# Substitutions in a minibinder against a Campylobacterales lipoprotein component

Our target is the ABC-type transport auxiliary lipoprotein component domain-containing protein from Campylobacterales.

Target sequence: MYRLLLTLFTLLLLTACSPKQLYTFGNTAHITPSATQQTPQQFIGVEQIKLPIYMMDSPIYKKDSPYHLVEIKKANWTHSMDKHLTNMLIAYLQKSLNNPNIYAYPWSSSPKTDKKISLNIANFIAYQGVINLDATYQILDKKTKKSSNYLFNRNESIQGQSVEAMMEAMEKIYFKLANEIKNKL

Starting minibinder sequence: MDRREFRRRMRRNFRDIFDFIDEYRRNFRRWRRNRGDDEDDEEEERDFEKLFLDEMRRKFEAMAFLVRRAA

Predicted complex (target, then binder):
Amino acid sequence: MYRLLLTLFTLLLLTACSPKQLYTFGNTAHITPSATQQTPQQFIGVEQIKLPIYMMDSPIYKKDSPYHLVEIKKANWTHSMDKHLTNMLIAYLQKSLNNPNIYAYPWSSSPKTDKKISLNIANFIAYQGVINLDATYQILDKKTKKSSNYLFNRNESIQGQSVEAMMEAMEKIYFKLANEIKNKL
Amino acid sequence: MDRREFRRRMRRNFRDIFDFIDEYRRNFRRWRRNRGDDEDDEEEERDFEKLFLDEMRRKFEAMAFLVRRAA
């Protein structure tokens, strides 16, 4: 009898463990496709995006002071965020330029790359109800070997207190960055 | 951070490294098989090498970050 009760209690303890919640952003289904195709159509390579170290780890971090990072309890990224943000940028540019010849560089070989995009994100984090995205990006014209370098540092208000509200704000500001990159192409 | 969490995250980091190495090898072989013989192909080869070195460095930095948090 006690052995059966102990077994049932142990089984209940095992079922009481809740897993960490997985979060993502970047639903590209809502990106409005351009009515006009980019002319001339270019072959554009996107290098894997460089992220700050706290986005390379599974936990989702926020700041609780200007100098202190904390893990958000039981909240993890669904993806390797460097690959995911790279794919988001590619999908955004493909749709917004109506140009399917945008791909991960050098992974997805193309016959020829006309321009190469490099994006380095220095900060992408919540603090005091605001997402800050601080980045630099470069567009290299591979034919002329000329490069243009740009800065992006903006904030986005988080509309609510949930992790989902934070994800929505991160998605919104990331697409603002992607739109600026599009306008430089 | 407790010992189980640390081991779990370390195992995930090592798995990510090996998965990247496998992915890199597959993509580099595919690229090499299809490459032409112009200056752009030499630059792309250097870009593959840069990608490998940069990504390995970043993955090791992520592991170092995890180790420092465990201390």

Every structure here is computed, and every binding outcome is inferred from those models rather than measured.

1. We begin with F20L and F48L. The binder's Phe20, in helix 1, rests against target Trp107, and its Phe48, in helix 2, meets target Pro106 and Trp107. In this variant, predicted recognition is poorer than in the reference, our best design so far, which remains the starting sequence. Leu20 finds no steady partner, Leu48 keeps only Pro106, and binder Glu23, Tyr24 and Leu51 lose Trp107 too. Leucines probably enclose that tryptophan less well, though we cannot blame either substitution alone.

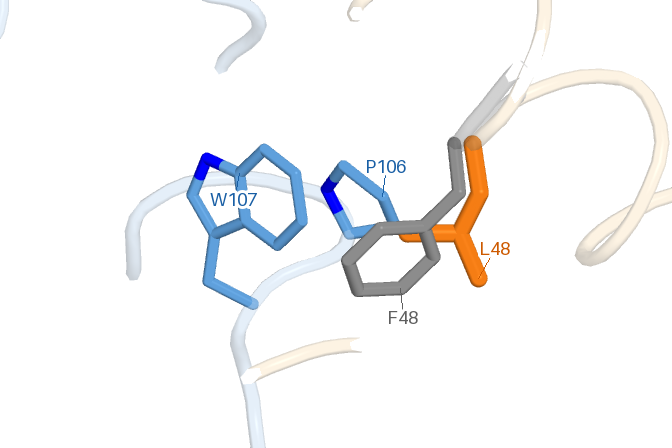
F48L beside target Pro106 and Trp107, with the old side chain gray, the new one orange and target residues blue. Dashes in these pictures mark polar contacts in a single prediction; the discussion ignores those that don't recur across predictions.

2. Next comes F65L, in helix 2, where the binder's phenylalanine lies against target Ile53 and Tyr61. Under this substitution, modelled affinity moves downward. Leu65 retains Ile53 but loses Tyr61, suggesting that the ring's reach matters as well as its hydrophobicity.

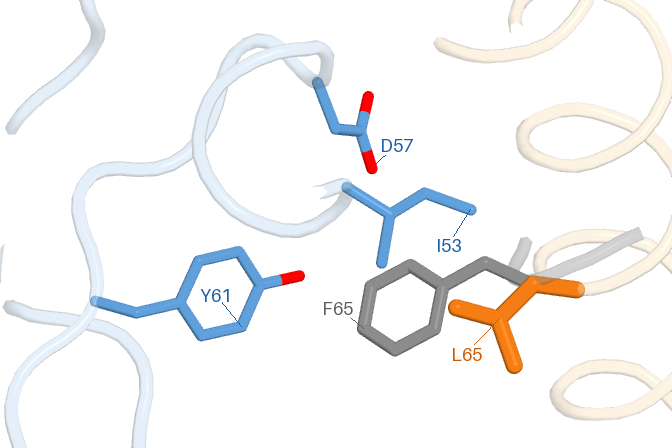
F65L with target Ile53, Asp57 and Tyr61.

3. This step combines E5R and L51V. Binder Glu5, in helix 1, forms a salt bridge with target Lys20, while Leu51, in helix 2, contacts target Pro106 and Trp107. The computed call on binding is unfavorable. Arg5 puts positive charge near Lys20, and the shorter Val51 no longer reaches Trp107. Either could account for the decline.

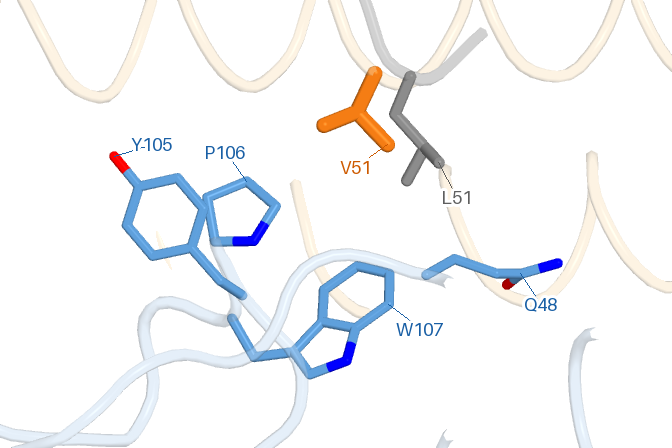
L51V with target Gln48, Tyr105, Pro106 and Trp107.

4. Now take E44T, which replaces a helix 2 glutamate lying against target Tyr105. Swap it in and we get a stronger predicted binder, which becomes the reference. Thr44 only grazes target Tyr105 and Pro106, so no new contact explains the gain.

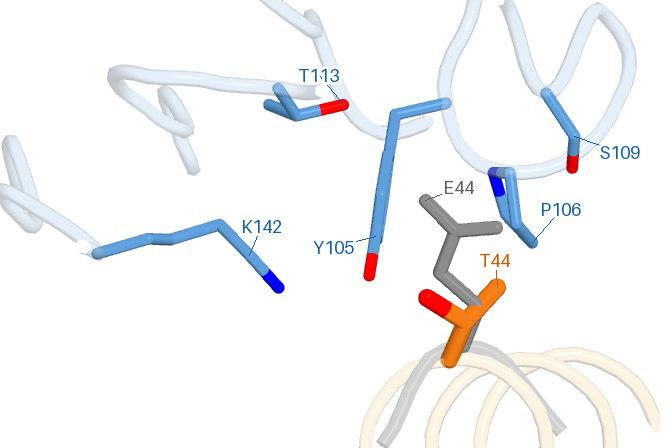
E44T with target Tyr105, Pro106, Ser109, Thr113 and Lys142.

5. W31H changes a helix 1 tryptophan that leans on target Ser109. The likely effect is that binding gets weaker. His31 makes no lasting contact with the target, perhaps because its smaller ring cannot span the gap.

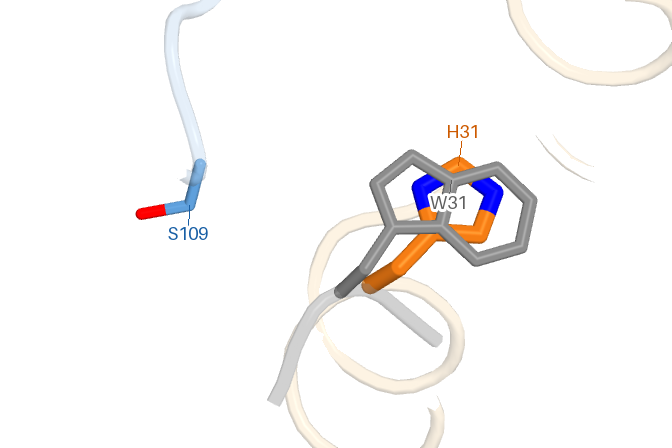
W31H near target Ser109.

6. We stay in helix 1 for R9W and R12S. Binder Arg9 forms salt bridges with target Asp57 and Glu71, rests on Pro59 and sits near the like charge of Lys20. Binder Arg12 just brushes target Ser58. In this variant, predicted recognition is far poorer than in the reference. Neither new residue holds a contact, the binder shifts, and its salt bridges to target Lys20 and Lys83 disappear. Arg9 may help set the binder's position, but this step does not isolate it.

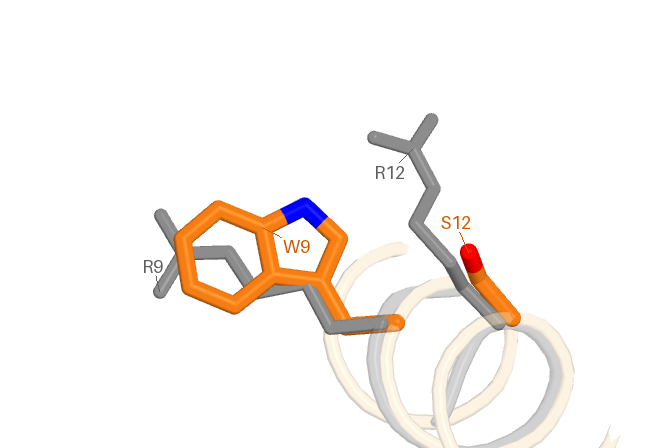
R9W and R12S, with the old binder laid onto the new pose.

7. R12E and F65A alter the binder arginine beside target Ser58 and the ring against target Ile53 and Tyr61. Under the pair, expected affinity moves downward. Neither Glu12 nor Ala65 engages the target steadily. Given step 2, removing the ring is a plausible cause, although the charge reversal may contribute.

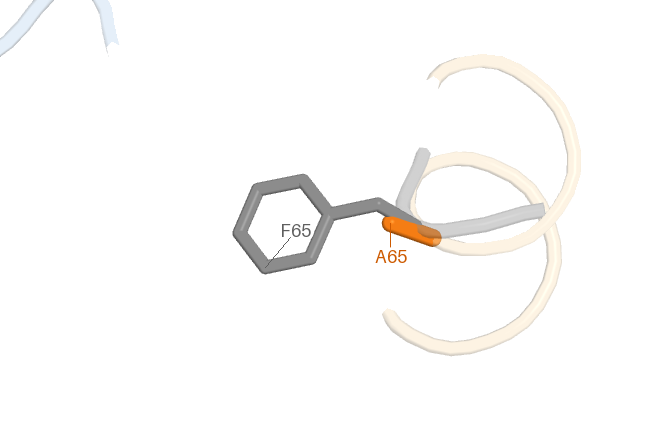
F65A, with the old binder laid onto the new pose.

8. F65K puts a lysine where that same ring meets target Ile53 and Tyr61. We evaluate its effect on binding, and the prediction is strongly unfavorable. Lys65 pairs with target Asp57, but the binder moves, its Arg9 loses Asp57, and its Glu5 loses target Lys20. The new salt bridge seems a poor trade for hydrophobic contact and established charge pairs.

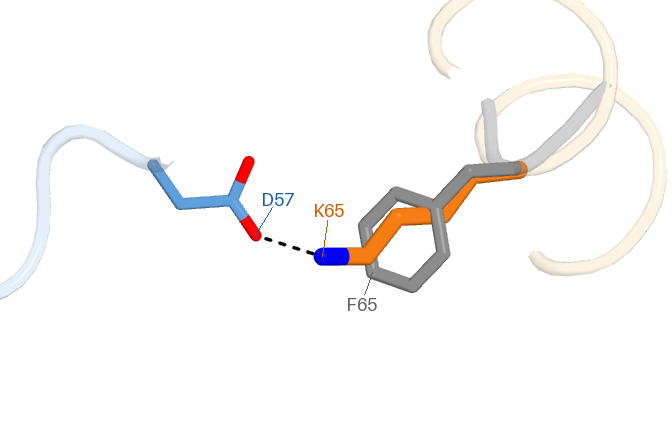
F65K near target Asp57, with the old binder laid onto the new pose.

9. Here R12S comes with R30W, both in helix 1. Binder Arg12 skims target Ser58, and binder Arg30 has no regular partner. Swap these in and the binder ends up weaker in the prediction. Neither replacement makes a steady contact, and binder Phe65 loses target Tyr61. The local contacts offer little explanation.

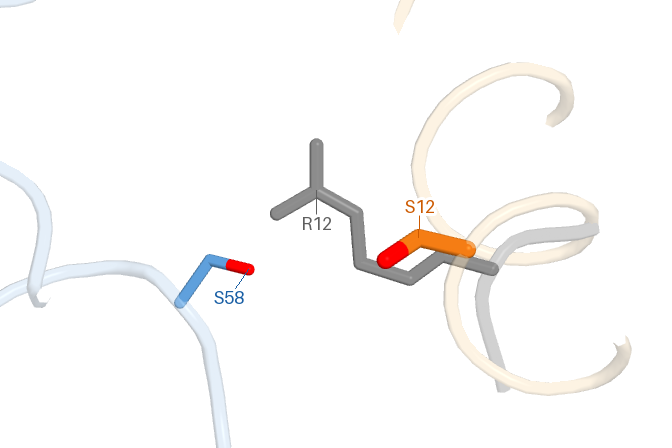
R12S near target Ser58.

10. T44I revisits the binder threonine that lightly touches target Tyr105 and Pro106. The likely effect is that binding gets neither stronger nor weaker, so we keep Thr44. Ile44 touches those residues just as lightly, while binder Glu23 gains a hydrogen bond to target Trp107. Extra hydrophobicity here appears to buy nothing.

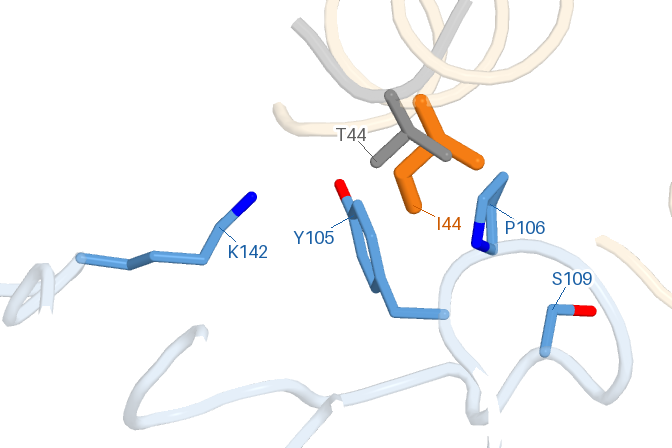
T44I with target Tyr105, Pro106, Ser109 and Lys142.

11. R9M and R30I replace the binder arginine that engages target Asp57, Glu71 and Pro59, and the one without a steady partner. In this variant, computed recognition falls below that of the reference. Met9 preserves the Pro59 contact but cannot form salt bridges, and Ile30 stays unengaged. The lost charge at position 9 is the likelier cause.

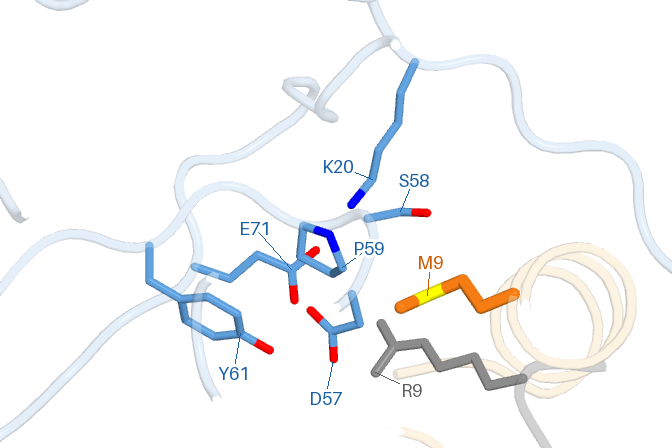
R9M amid target residues including Asp57, Pro59 and Glu71.

12. In helix 2, E43L changes a glutamate that pairs with target Lys142 and Lys145. Under this substitution, predicted affinity drops sharply. The binder can no longer be placed reliably, so we cannot describe new contacts. Presumably the acid helps anchor it at these lysines.

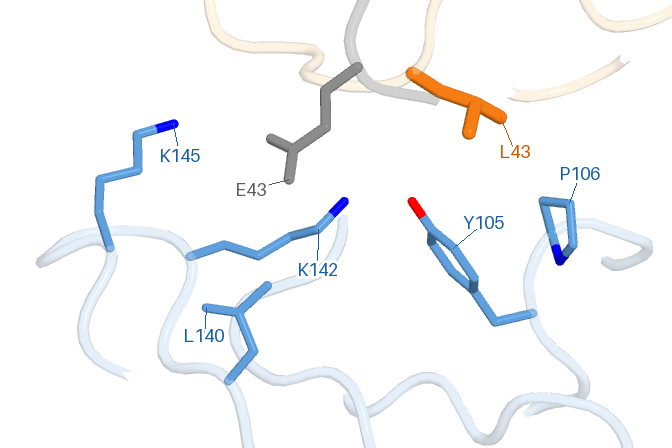
E43L with target Tyr105, Pro106, Leu140, Lys142 and Lys145.

13. A62R lengthens a helix 2 residue that scarcely reaches target Ile53 and Met56. The modelled verdict on binding is unfavorable. Arg62 lies against target Met56 and Asp57 and hydrogen-bonds to the Met56 backbone, yet binder Glu5 loses target Lys20, and binder Phe65 loses target Tyr61. Accommodating the long, charged side chain may cost more than it returns.

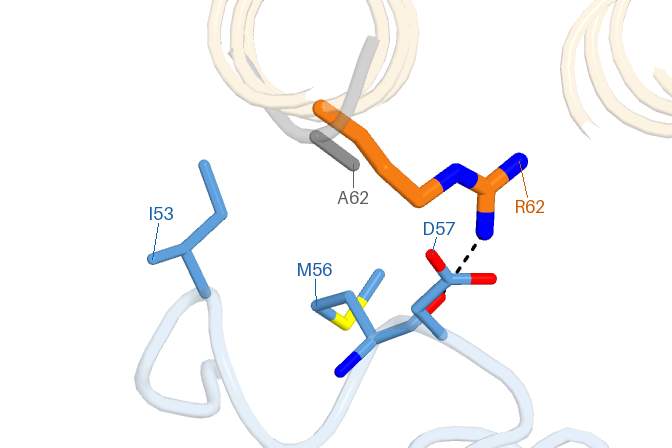
A62R with target Ile53, Met56 and Asp57.

14. E55K reverses a charge in helix 2, where the glutamate hydrogen-bonds to target Gln48 and sits close to target Asp82. Swap it in and the binder is predicted to end up stronger, making this our reference. Lys55 forms a salt bridge with Asp82, so repulsion has probably become attraction. Elsewhere, binder Asn13, Glu23 and Lys50 gain polar contacts with target Asp57, Trp107 and Glu47, respectively.

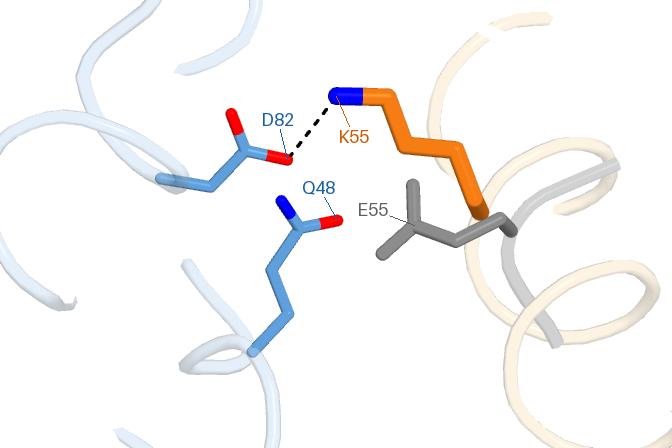
E55K with target Gln48 and Asp82.

15. E5W replaces the binder glutamate paired with target Lys20. The expected effect is that binding gets weaker. Trp5 makes only glancing contact with target Lys20 and Glu71, and binder Arg69 no longer nestles against Glu71. Bulk apparently cannot stand in for the complementary charge, which step 3 also removes.

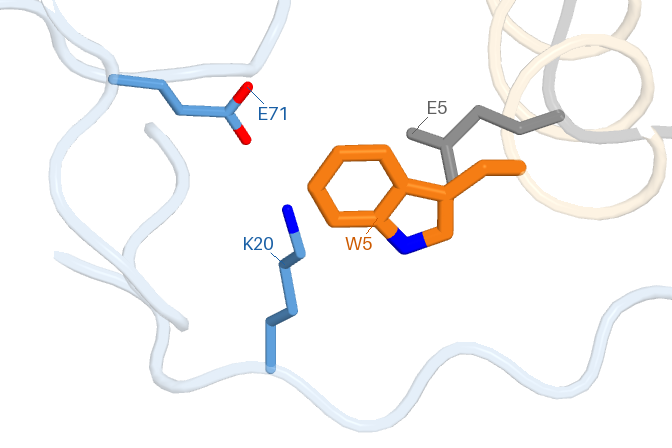
E5W with target Lys20 and Glu71.

16. Now consider D16E and A62L. Asp16, in binder helix 1, only brushes target Ser80, while binder Ala62 currently rests on target Met56. In this variant, predicted recognition improves over the reference, and we carry both substitutions forward. The longer Glu16 hydrogen-bonds to Ser80, and Leu62 fits against target Ile53, Met56 and Asp57. Binder Lys55 also gains a hydrogen bond to target Gln48, though some packing on target Lys50 is lost. Better reach at either position could explain the gain.

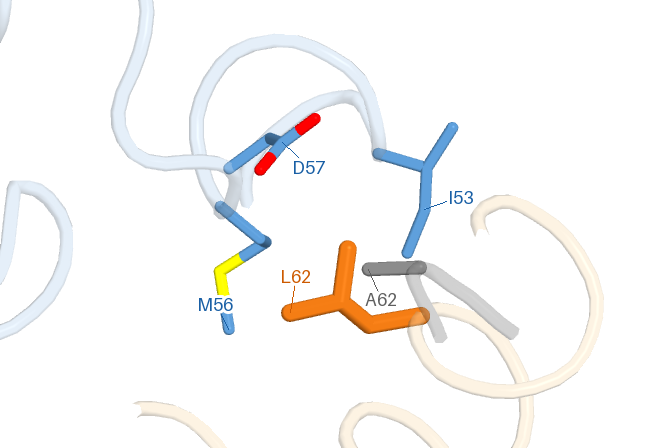
A62L with target Ile53, Met56 and Asp57.

17. R9M returns alone, at the binder arginine contacting target Asp57, Glu71 and Pro59. Under it, computed affinity moves downward. Met9 again keeps only Pro59, and although binder Arg12 picks up target Asp57 and Ser58, that evidently does not compensate. This points more directly to the value of Arg9's salt bridges.

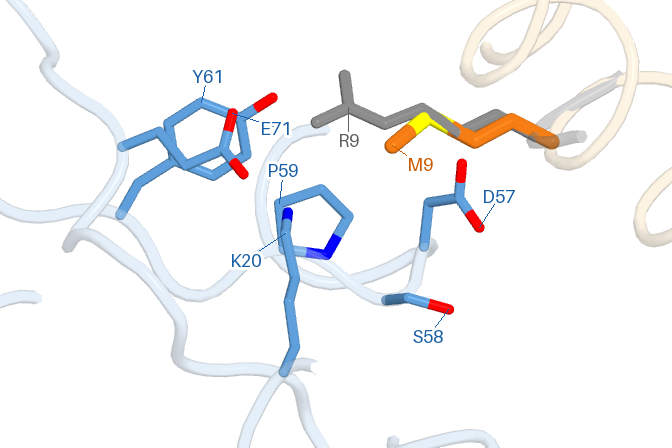
R9M with nearby target residues including Asp57, Ser58, Pro59 and Glu71.

18. L62E and L66R both sit in helix 2. Binder Leu62 contacts target Ile53, Met56 and Asp57, while binder Leu66 just grazes Asp57. For the pair, the predicted call is strongly unfavorable. Glu62 keeps Met56, loses Ile53 and brings negative charge near Asp57. Arg66 pairs with Asp57 as binder Arg9 loses it, and the binder's links to target Lys20 and Ser80 break. Repulsion, lost packing and competition for Asp57 may all contribute.

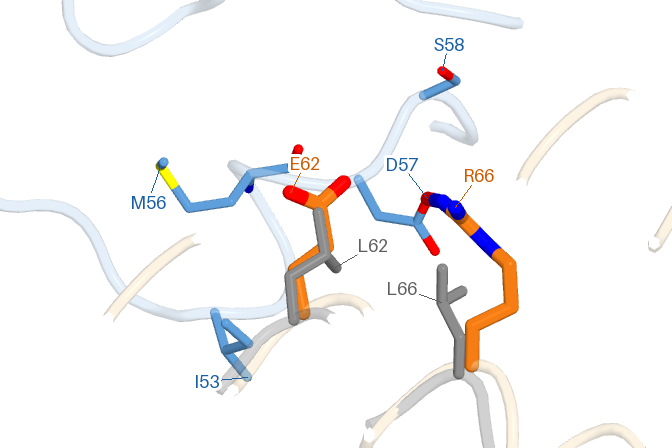
L62E and L66R with target Ile53, Met56, Asp57 and Ser58.

Our best design is the reference from step 16. It carries D16E, E44T, E55K and A62L, and is predicted to bind far better than the start, with a confidently modelled interface.

Final sequence: MDRREFRRRMRRNFREIFDFIDEYRRNFRRWRRNRGDDEDDEETERDFEKLFLDKMRRKFELMAFLVRRAA

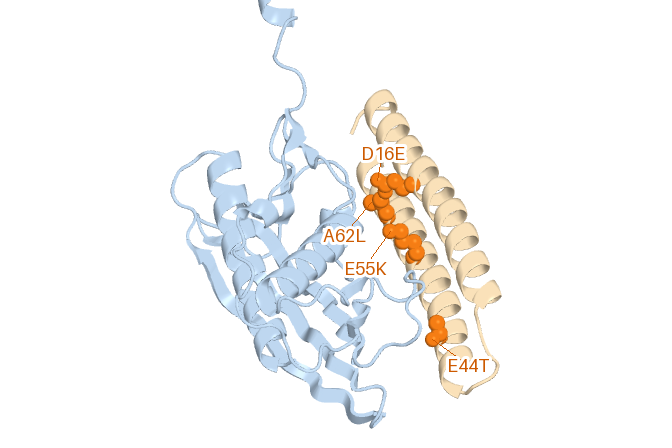
The final complex, with the target pale blue, the binder pale orange and the side chains that differ from the start as orange spheres.

So what does this target want? The predictions favor large hydrophobic side chains at two patches: binder Phe20, Phe48 and Leu51 around target Pro106 and Trp107, and binder Leu62 and Phe65 along target Ile53, Met56 and Tyr61. They also favor matched charges, with binder Glu5 facing target Lys20, Arg9 facing Asp57 and Glu71, Glu43 facing Lys142 and Lys145, and Lys55 facing Asp82.

On the binder, they prefer threonine or isoleucine to glutamate at position 44, and tryptophan to histidine at 31. Glu16 and Leu62 are supported only as a pair. They argue against shrinking the aromatic residues, neutralizing the matched charges, placing charge at 62 or 65, and adding a partner for target Asp57 at the expense of binder Arg9.